The starting design is a nanobody that rests all three CDR loops on large ribosomal subunit protein eL22 from Malvoideae.

Target sequence: MSRGSMAGSKGKKKGVTFTIDCWKPVEDKIMDISSLEKFLQERIKVGGKAGALGETVMITREKSKFTVTSDGEFSKRYLKCLTKKYLKKHNVRDWLRVIASDKDRTVYELRYFNIAENEGEEED

Starting nanobody: QVQLQESGGGLVQPGGSLRLSCAASGTSRLSPYMGWYRQAPGKERELVASIRILGVTEYAESVEGRFTISRDNVKNTLYLQMNSLKPEDTAMYYCRDEIRGSWGQGTQVTVSS

Predicted complex (target, then binder):
Amino acid sequence: MSRGSMAGSKGKKKGVTFTIDCWKPVEDKIMDISSLEKFLQERIKVGGKAGALGETVMITREKSKFTVTSDGEFSKRYLKCLTKKYLKKHNVRDWLRVIASDKDRTVYELRYFNIAENEGEEED
Amino acid sequence: QVQLQESGGGLVQPGGSLRLSCAASGTSRLSPYMGWYRQAPGKERELVASIRILGVTEYAESVEGRFTISRDNVKNTLYLQMNSLKPEDTAMYYCRDEIRGSWGQGTQVTVSS
Repeated sequence: MSRGSMAGSKGKKKGVTFTIDCWKPVEDKIMDISSLEKFLQERIKVGGKAGALGETVMITREKSKFTVTSDGEFSKRYLKCLTKKYLKKHNVRDWLRVIASDKDRTVYELRYFNIAENEGEEED
Repeated sequence: QVQLQESGGGLVQPGGSLRLSCAASGTSRLSPYMGWYRQAPGKERELVASIRILGVTEYAESVEGRFTISRDNVKNTLYLQMNSLKPEDTAMYYCRDEIRGSWGQGTQVTVSS
């Protein structure tokens, strides 16, 4: 599908920003937000090389949220993949899911696997 | 469904000690957020202590300083060390997976002369 001449894409790419909201597991003290930040800094590949973010990828943290900003190629799926690997490494993957936000397509949330099922204890 | 199995309950004199254990079944890992609860006859079940996989603990005021919750992530076992036991500590004690809401069957602790 080649239009060729209609180029809004003249080789300059807009930056992308994605967020991981870790509020619930951090509030429950089962996940260390600094540990996840370090993992992302070490594992995100830029130009095929991990751990060399440079000026291309910036990770910022505010309370229980991470924001990853990139002016290069960086996909939402890639961030989800890395986050899942982190959860598995830290033995919490069976309890936490990485869920895309319904309200904001640039946000993932960490949610408990079984919370939406039959939650709560019934009273006697 | 994770099965939780408590042990270590029994009859003990006031001032005595007991250590409760709770094991997760099979190849299951102990939940990253576990709690001990107790229920005396005619009363509602109440939180005694909780512990997270990162080591953060919480205690009910009535047991603070006397009870110690701990976990062994290699054996996948939750513990409750109960010291300086009082008759008011008499209850059925349950462990709970705080994330999934699963309960063990309980172990009886009776503090009596």

Numbering runs sequentially along each chain, not by an antibody scheme. In CDR1, R29 hydrogen-bonds to target N91, and P32 lies against target I30, V92 and W95. CDR2 covers target D28 to D32, while CDR3 meets target W95 and Y112. All structures and binding effects described here are inferred by computation, not observed in experiments.

What happens with R29S/V56D/T57E/I99F? Beforehand, R29 bonds to target N91, V56 touches target K29, I99 meets target W95 and Y112, and T57 has no steady partner. The mutant is inferior by the score, so the start remains the working design. It has no reliable pose, leaving no contacts to explain the loss.

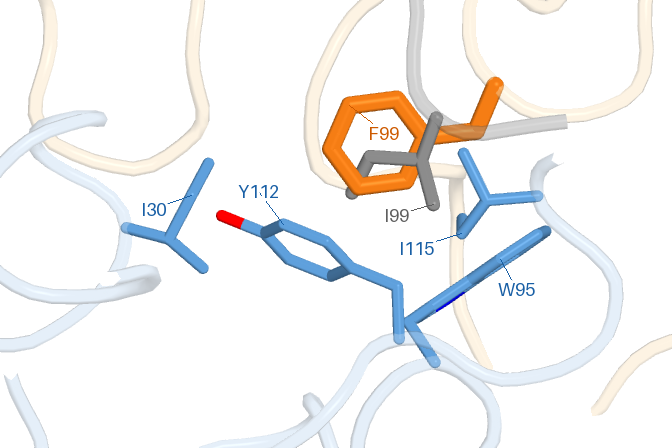
The I99F swap beside target I30, W95, Y112 and I115, with the old side chain gray, the new one orange and target residues blue. Only one of the repeated predictions is pictured each time, with dashes for its possible hydrogen bonds; the discussion ignores those that don't recur across predictions.

How does S28R/S31G/L54N/R100F fare? S28 has no steady contact, S31 and R100 rest on target W95, and L54 lies along target I30, M31 and D32. The result is a predicted gain, and this becomes the working design. F100 spreads over target W95, Y112, F113 and N114, and N54 hydrogen-bonds to the backbone of target K29. R28 and G31 only graze the target, while binder R29 trades its bond to target N91 for a salt bridge with target D94. A phenyl ring plausibly suits the aromatic patch, but no swap can be credited alone.

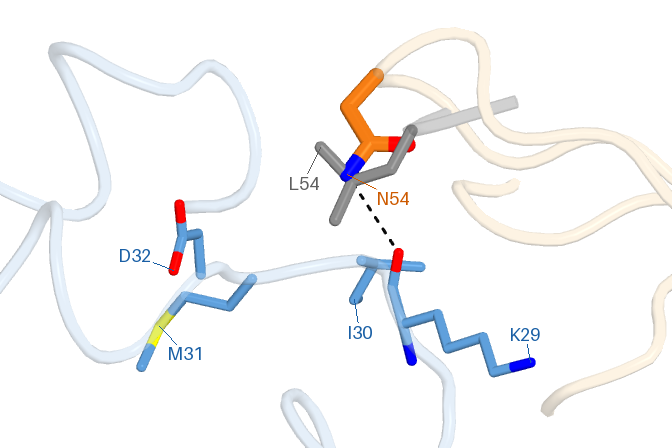
L54N beside target K29, I30, M31 and D32.

What does R29G do, given that the arginine pairs with target D94 and leans on W95? The score is essentially unchanged, and the working design keeps R29. G29 makes no steady contact, but binder R28 now lies on target W95 and bonds to the backbones of target D94 and F113. The neighboring arginine seems to compensate.

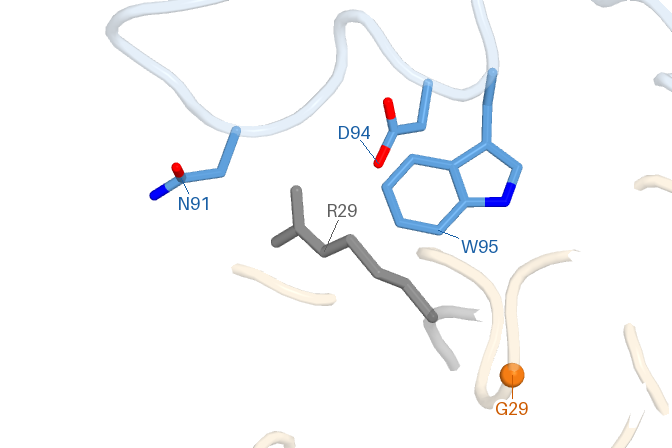
R29G with target N91, D94 and W95.

What about Y33F/I53L/I99T/F100L? Y33 touches target D28, I53 meets target N91 and W95, I99 meets target D28 and Y112, and F100 covers the aromatic patch. A large predicted loss follows, with no dependable pose. Removing the ring at 100 may contribute, although the swaps cannot be separated.

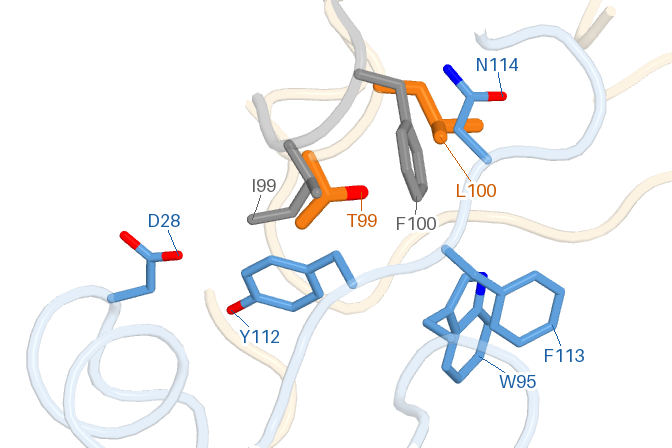
F100L and I99T, laid onto the earlier pose, near target D28, W95, Y112, F113 and N114.

How does I53P do alone, replacing a side chain that touches target N91 and W95? It is inferior by the score. P53 meets target I30 and V92 instead, while binder R29 leaves target W95 and binder Y33 leaves target D28. Proline's constrained backbone may reshape CDR2 and disturb the fit nearby.

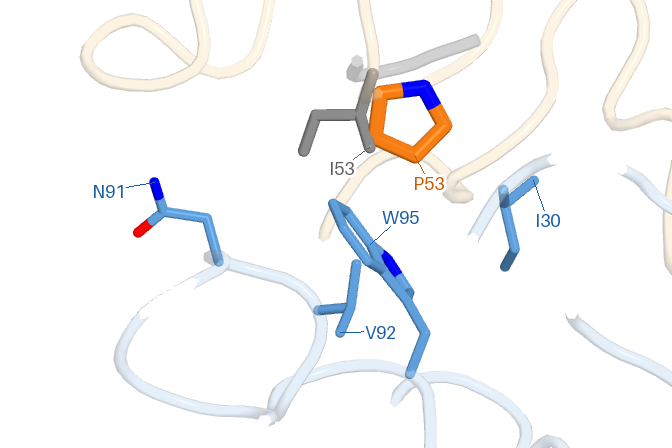
I53P among target I30, N91, V92 and W95.

What comes of L30M, where the leucine only brushes target W95? This mutant is superior by the score and is carried forward. M30 touches that tryptophan just as lightly, so the contacts do not explain the gain.

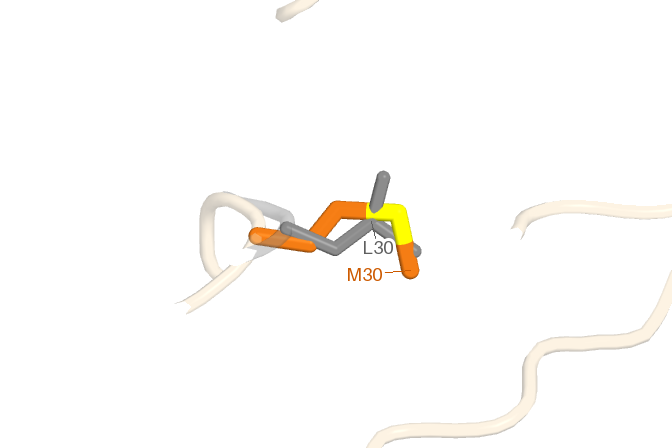
L30M, with the old binder laid onto the new pose and no target residue near enough to draw.

And R29M, with the arginine now bonding to target N91, pairing with D94 and resting on W95? The swap brings a predicted loss. M29 still touches target D94 and W95 but makes neither polar link. Since glycine was tolerated, lost charge is probably not the whole story: methionine may occupy room that binder R28 would need to compensate.

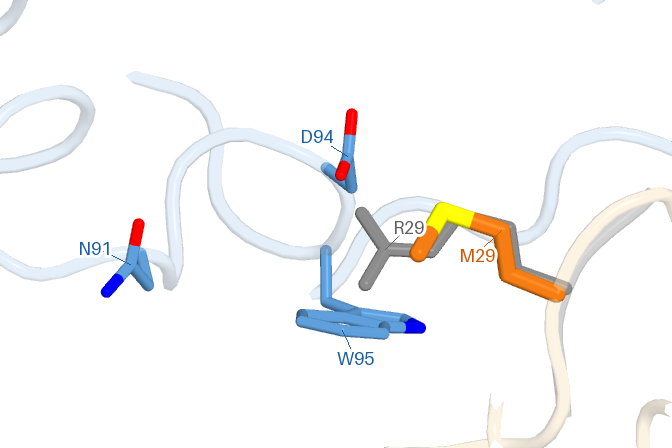
R29M against target N91, D94 and W95.

What is the effect of Y33S/R52K/I53L/V56F? Y33 touches target D28, and R52 bonds to that residue's backbone while lying along target K29 and I30. I53 meets target W95, and V56 grazes target K29. By the score, the mutant is far inferior. S33 and F56 have no steady contact, K52 keeps the backbone bond but loses target I30, and L53 touches target N91 and W95. Thinner packing along target D28 to I30 is one possible cause.

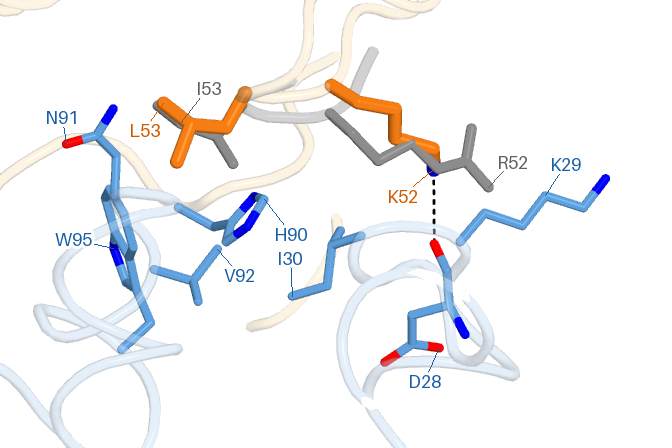
R52K and I53L, with target residues including D28, K29, I30, N91 and W95.

How does P32Q turn out, when the proline sits against target I30 and W95? The predicted loss is large, and no trustworthy pose emerges. A flexible, polar side chain may be a poor substitute for a compact ring that also restrains the loop.

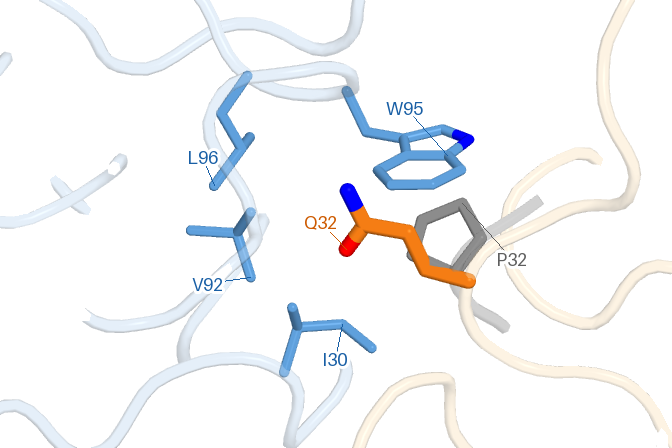
P32Q near target I30, V92, W95 and L96.

What follows from R28T/M30L/N54L/F100R? R28 grazes target D94 and I115, M30 brushes target W95, N54 bonds to the backbone of target K29, and F100 covers the aromatic patch. The mutant is far inferior by the score, and its pose shifts. T28 has no steady contact, L30 still brushes target W95, L54 returns to target I30 through D32, and R100 meets target W95 and I115. Binder E58 also loses a salt bridge to target K29. Giving up both the aromatic packing and the backbone bond probably matters, though neither is isolated here.

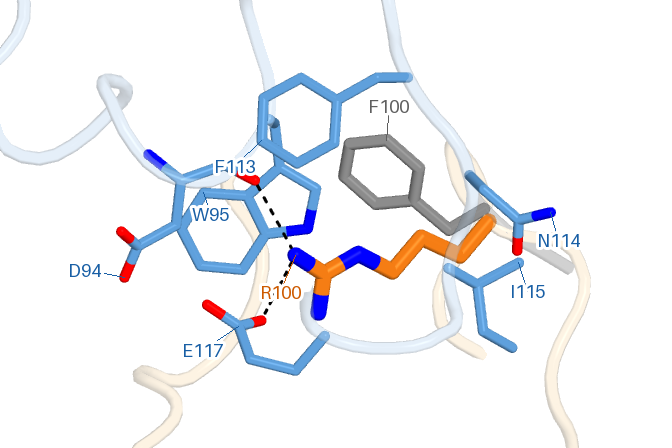
F100R, with the old binder laid onto the new pose, near target residues including W95, F113, N114 and I115.

What if P32R puts arginine where proline meets target I30 and W95? This gives a large predicted loss, and the nanobody cannot be placed with confidence. A long, charged side chain likely fits this hydrophobic spot badly.

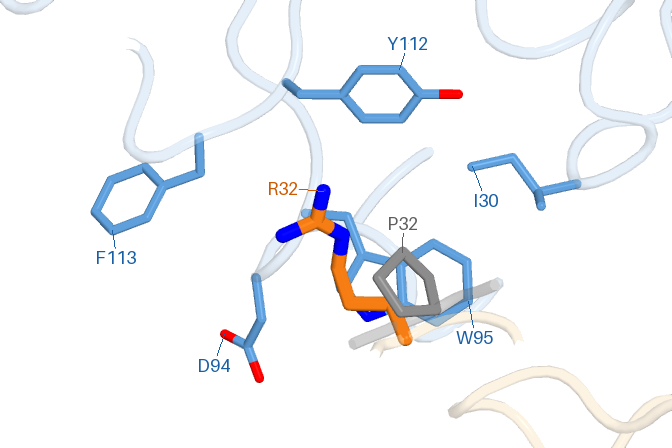
P32R with target I30, D94, W95, Y112 and F113.

How does G26N fare, at a glycine that just reaches target A116? It yields a predicted gain and joins the working design. N26 makes equally light contact, but binder T27 now settles against target A116. The benefit may be indirect, through a small adjustment of the loop.

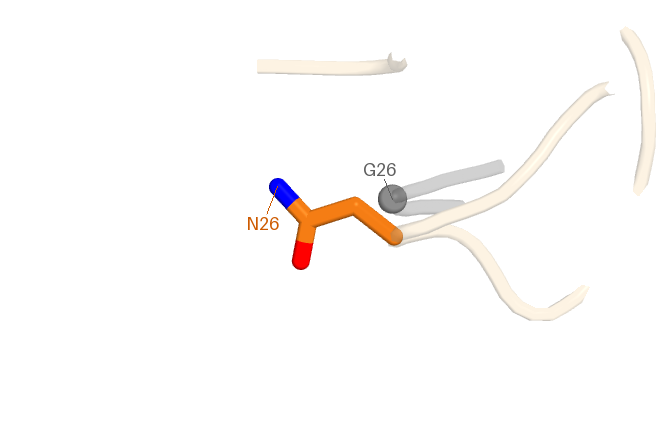
G26N, with no target residue close enough to be shown.

What does I53V do to a position resting on target W95? The mutant is inferior by the score. V53 still touches that tryptophan, but binder F100 loses it, binder R28 leaves target I115, and binder R29 loses its bond to target N91. Isoleucine's particular shape may help seat the other loops.

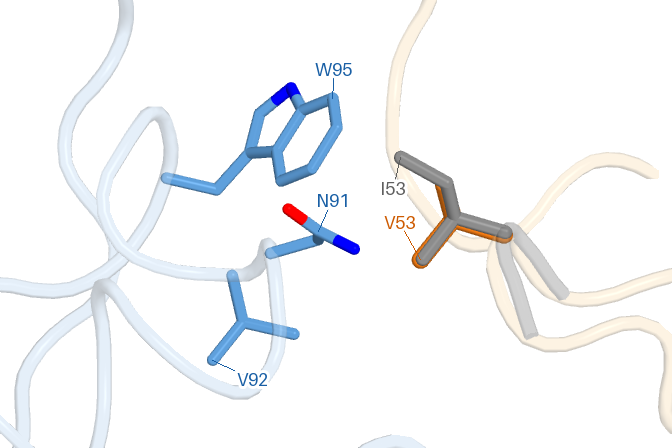
I53V beside target N91, V92 and W95.

What happens under N54D, where the asparagine bonds to the backbone of target K29? The outcome is a large predicted loss. D54 has no steady contact, and binder T27 leaves target A116, although T27 and R28 gain hydrogen bonds to target N114 and I115. Aspartate is similar in size but charged and without an amide hydrogen to donate, which suggests that the donor matters here.

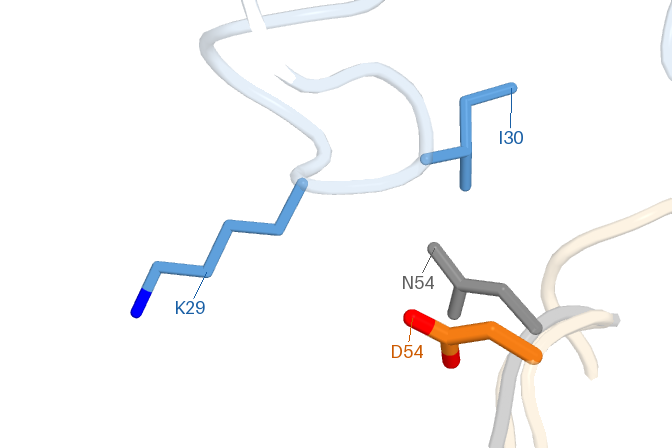
N54D next to target K29 and I30.

How about P32L, a larger hydrophobic residue where proline meets target I30 and W95? It is far inferior by the score. L32 keeps both contacts and adds target V92 and Y112, yet binder T27 loses target A116, and binder R28 loses target I115 and a salt bridge to D94. Extra local contact seems to cost the rest of CDR1 its seating. Taken with glutamine and arginine, this points to proline's size or rigidity as the important feature.

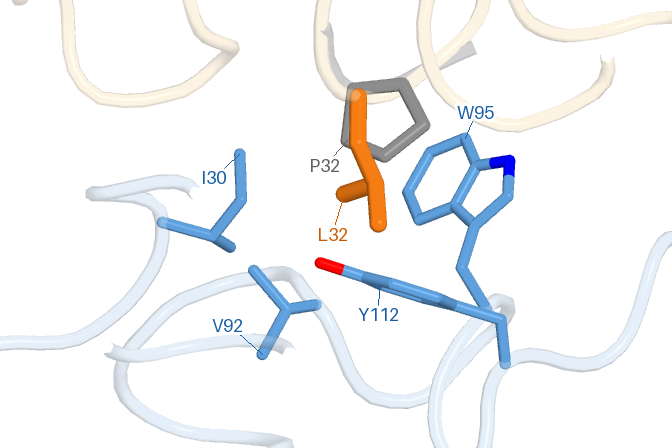
P32L among target I30, V92, W95 and Y112.

Where does N26E/R29F/I99Q/F100Y land? N26 grazes target A116, and R29 engages target N91, D94, W95 and I115. I99 touches target D28 and Y112, and F100 covers the aromatic patch. The predicted loss is large, with no reliable pose to interpret. Removing a positive charge and adding a negative one may be unfavorable in the loop facing target D94, but the CDR3 swaps could matter as much.

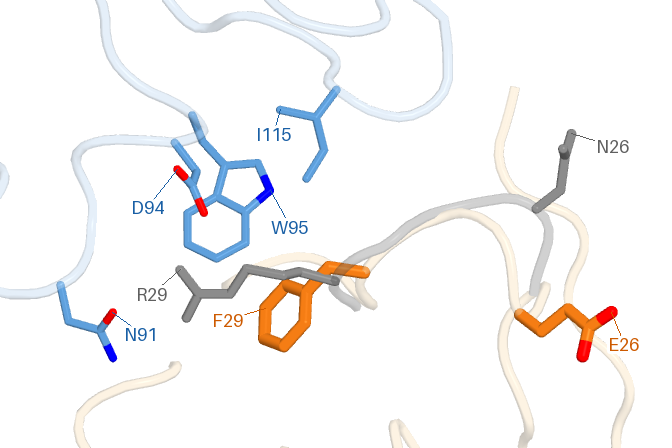
R29F and N26E, laid onto the earlier pose, with target N91, D94, W95 and I115.

What results from T27S/R29P/I53M/I99L? T27 rests on target A116, R29 holds its links around target D94, I53 touches target W95, and I99 meets target D28 and Y112. This mutant is far inferior by the score and finds no convincing pose. Proline at 29 could distort CDR1, though the cause remains unresolved.

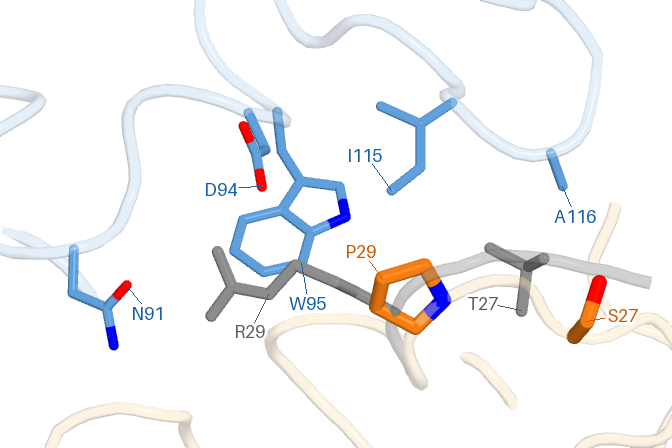
R29P and T27S, laid onto the earlier pose, with target N91, D94, W95, I115 and A116.

The best design overall carries G26N/S28R/L30M/S31G/L54N/R100F. It is far superior to the start by the score, and its interface is predicted with moderate confidence.

Final sequence: QVQLQESGGGLVQPGGSLRLSCAASNTRRMGPYMGWYRQAPGKERELVASIRINGVTEYAESVEGRFTISRDNVKNTLYLQMNSLKPEDTAMYYCRDEIFGSWGQGTQVTVSS

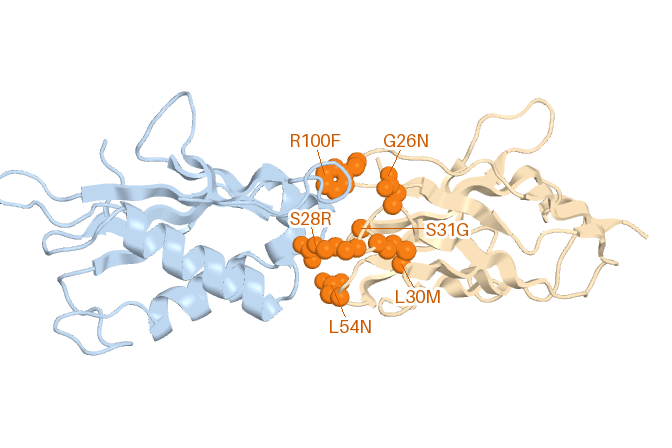
The final complex, with the target pale blue, the binder pale orange and side chains that differ from the start as orange spheres.

The predictions favor a binder that surrounds target W95 with well-fitted nonpolar side chains: proline at 32, isoleucine at 53 and probably phenylalanine at 100, though that position only ever changes in company. Around this core they favor CDR1 arginine, at 28 or 29, within reach of target D94, and a neutral hydrogen-bond donor at 54 for the backbone of target K29. Binder Y33, R52, E58 and I99 complete the modelled contact with target D28 to I30, but none is tested alone. Binder N26 and M30 are favored despite hardly touching the target.

The predictions disfavor replacing binder P32 with larger residues, shortening or stiffening position 53, placing an acid at 54, or putting methionine at 29. A swap that adds contacts at its own position can still be a predicted loss when neighboring residues give up theirs.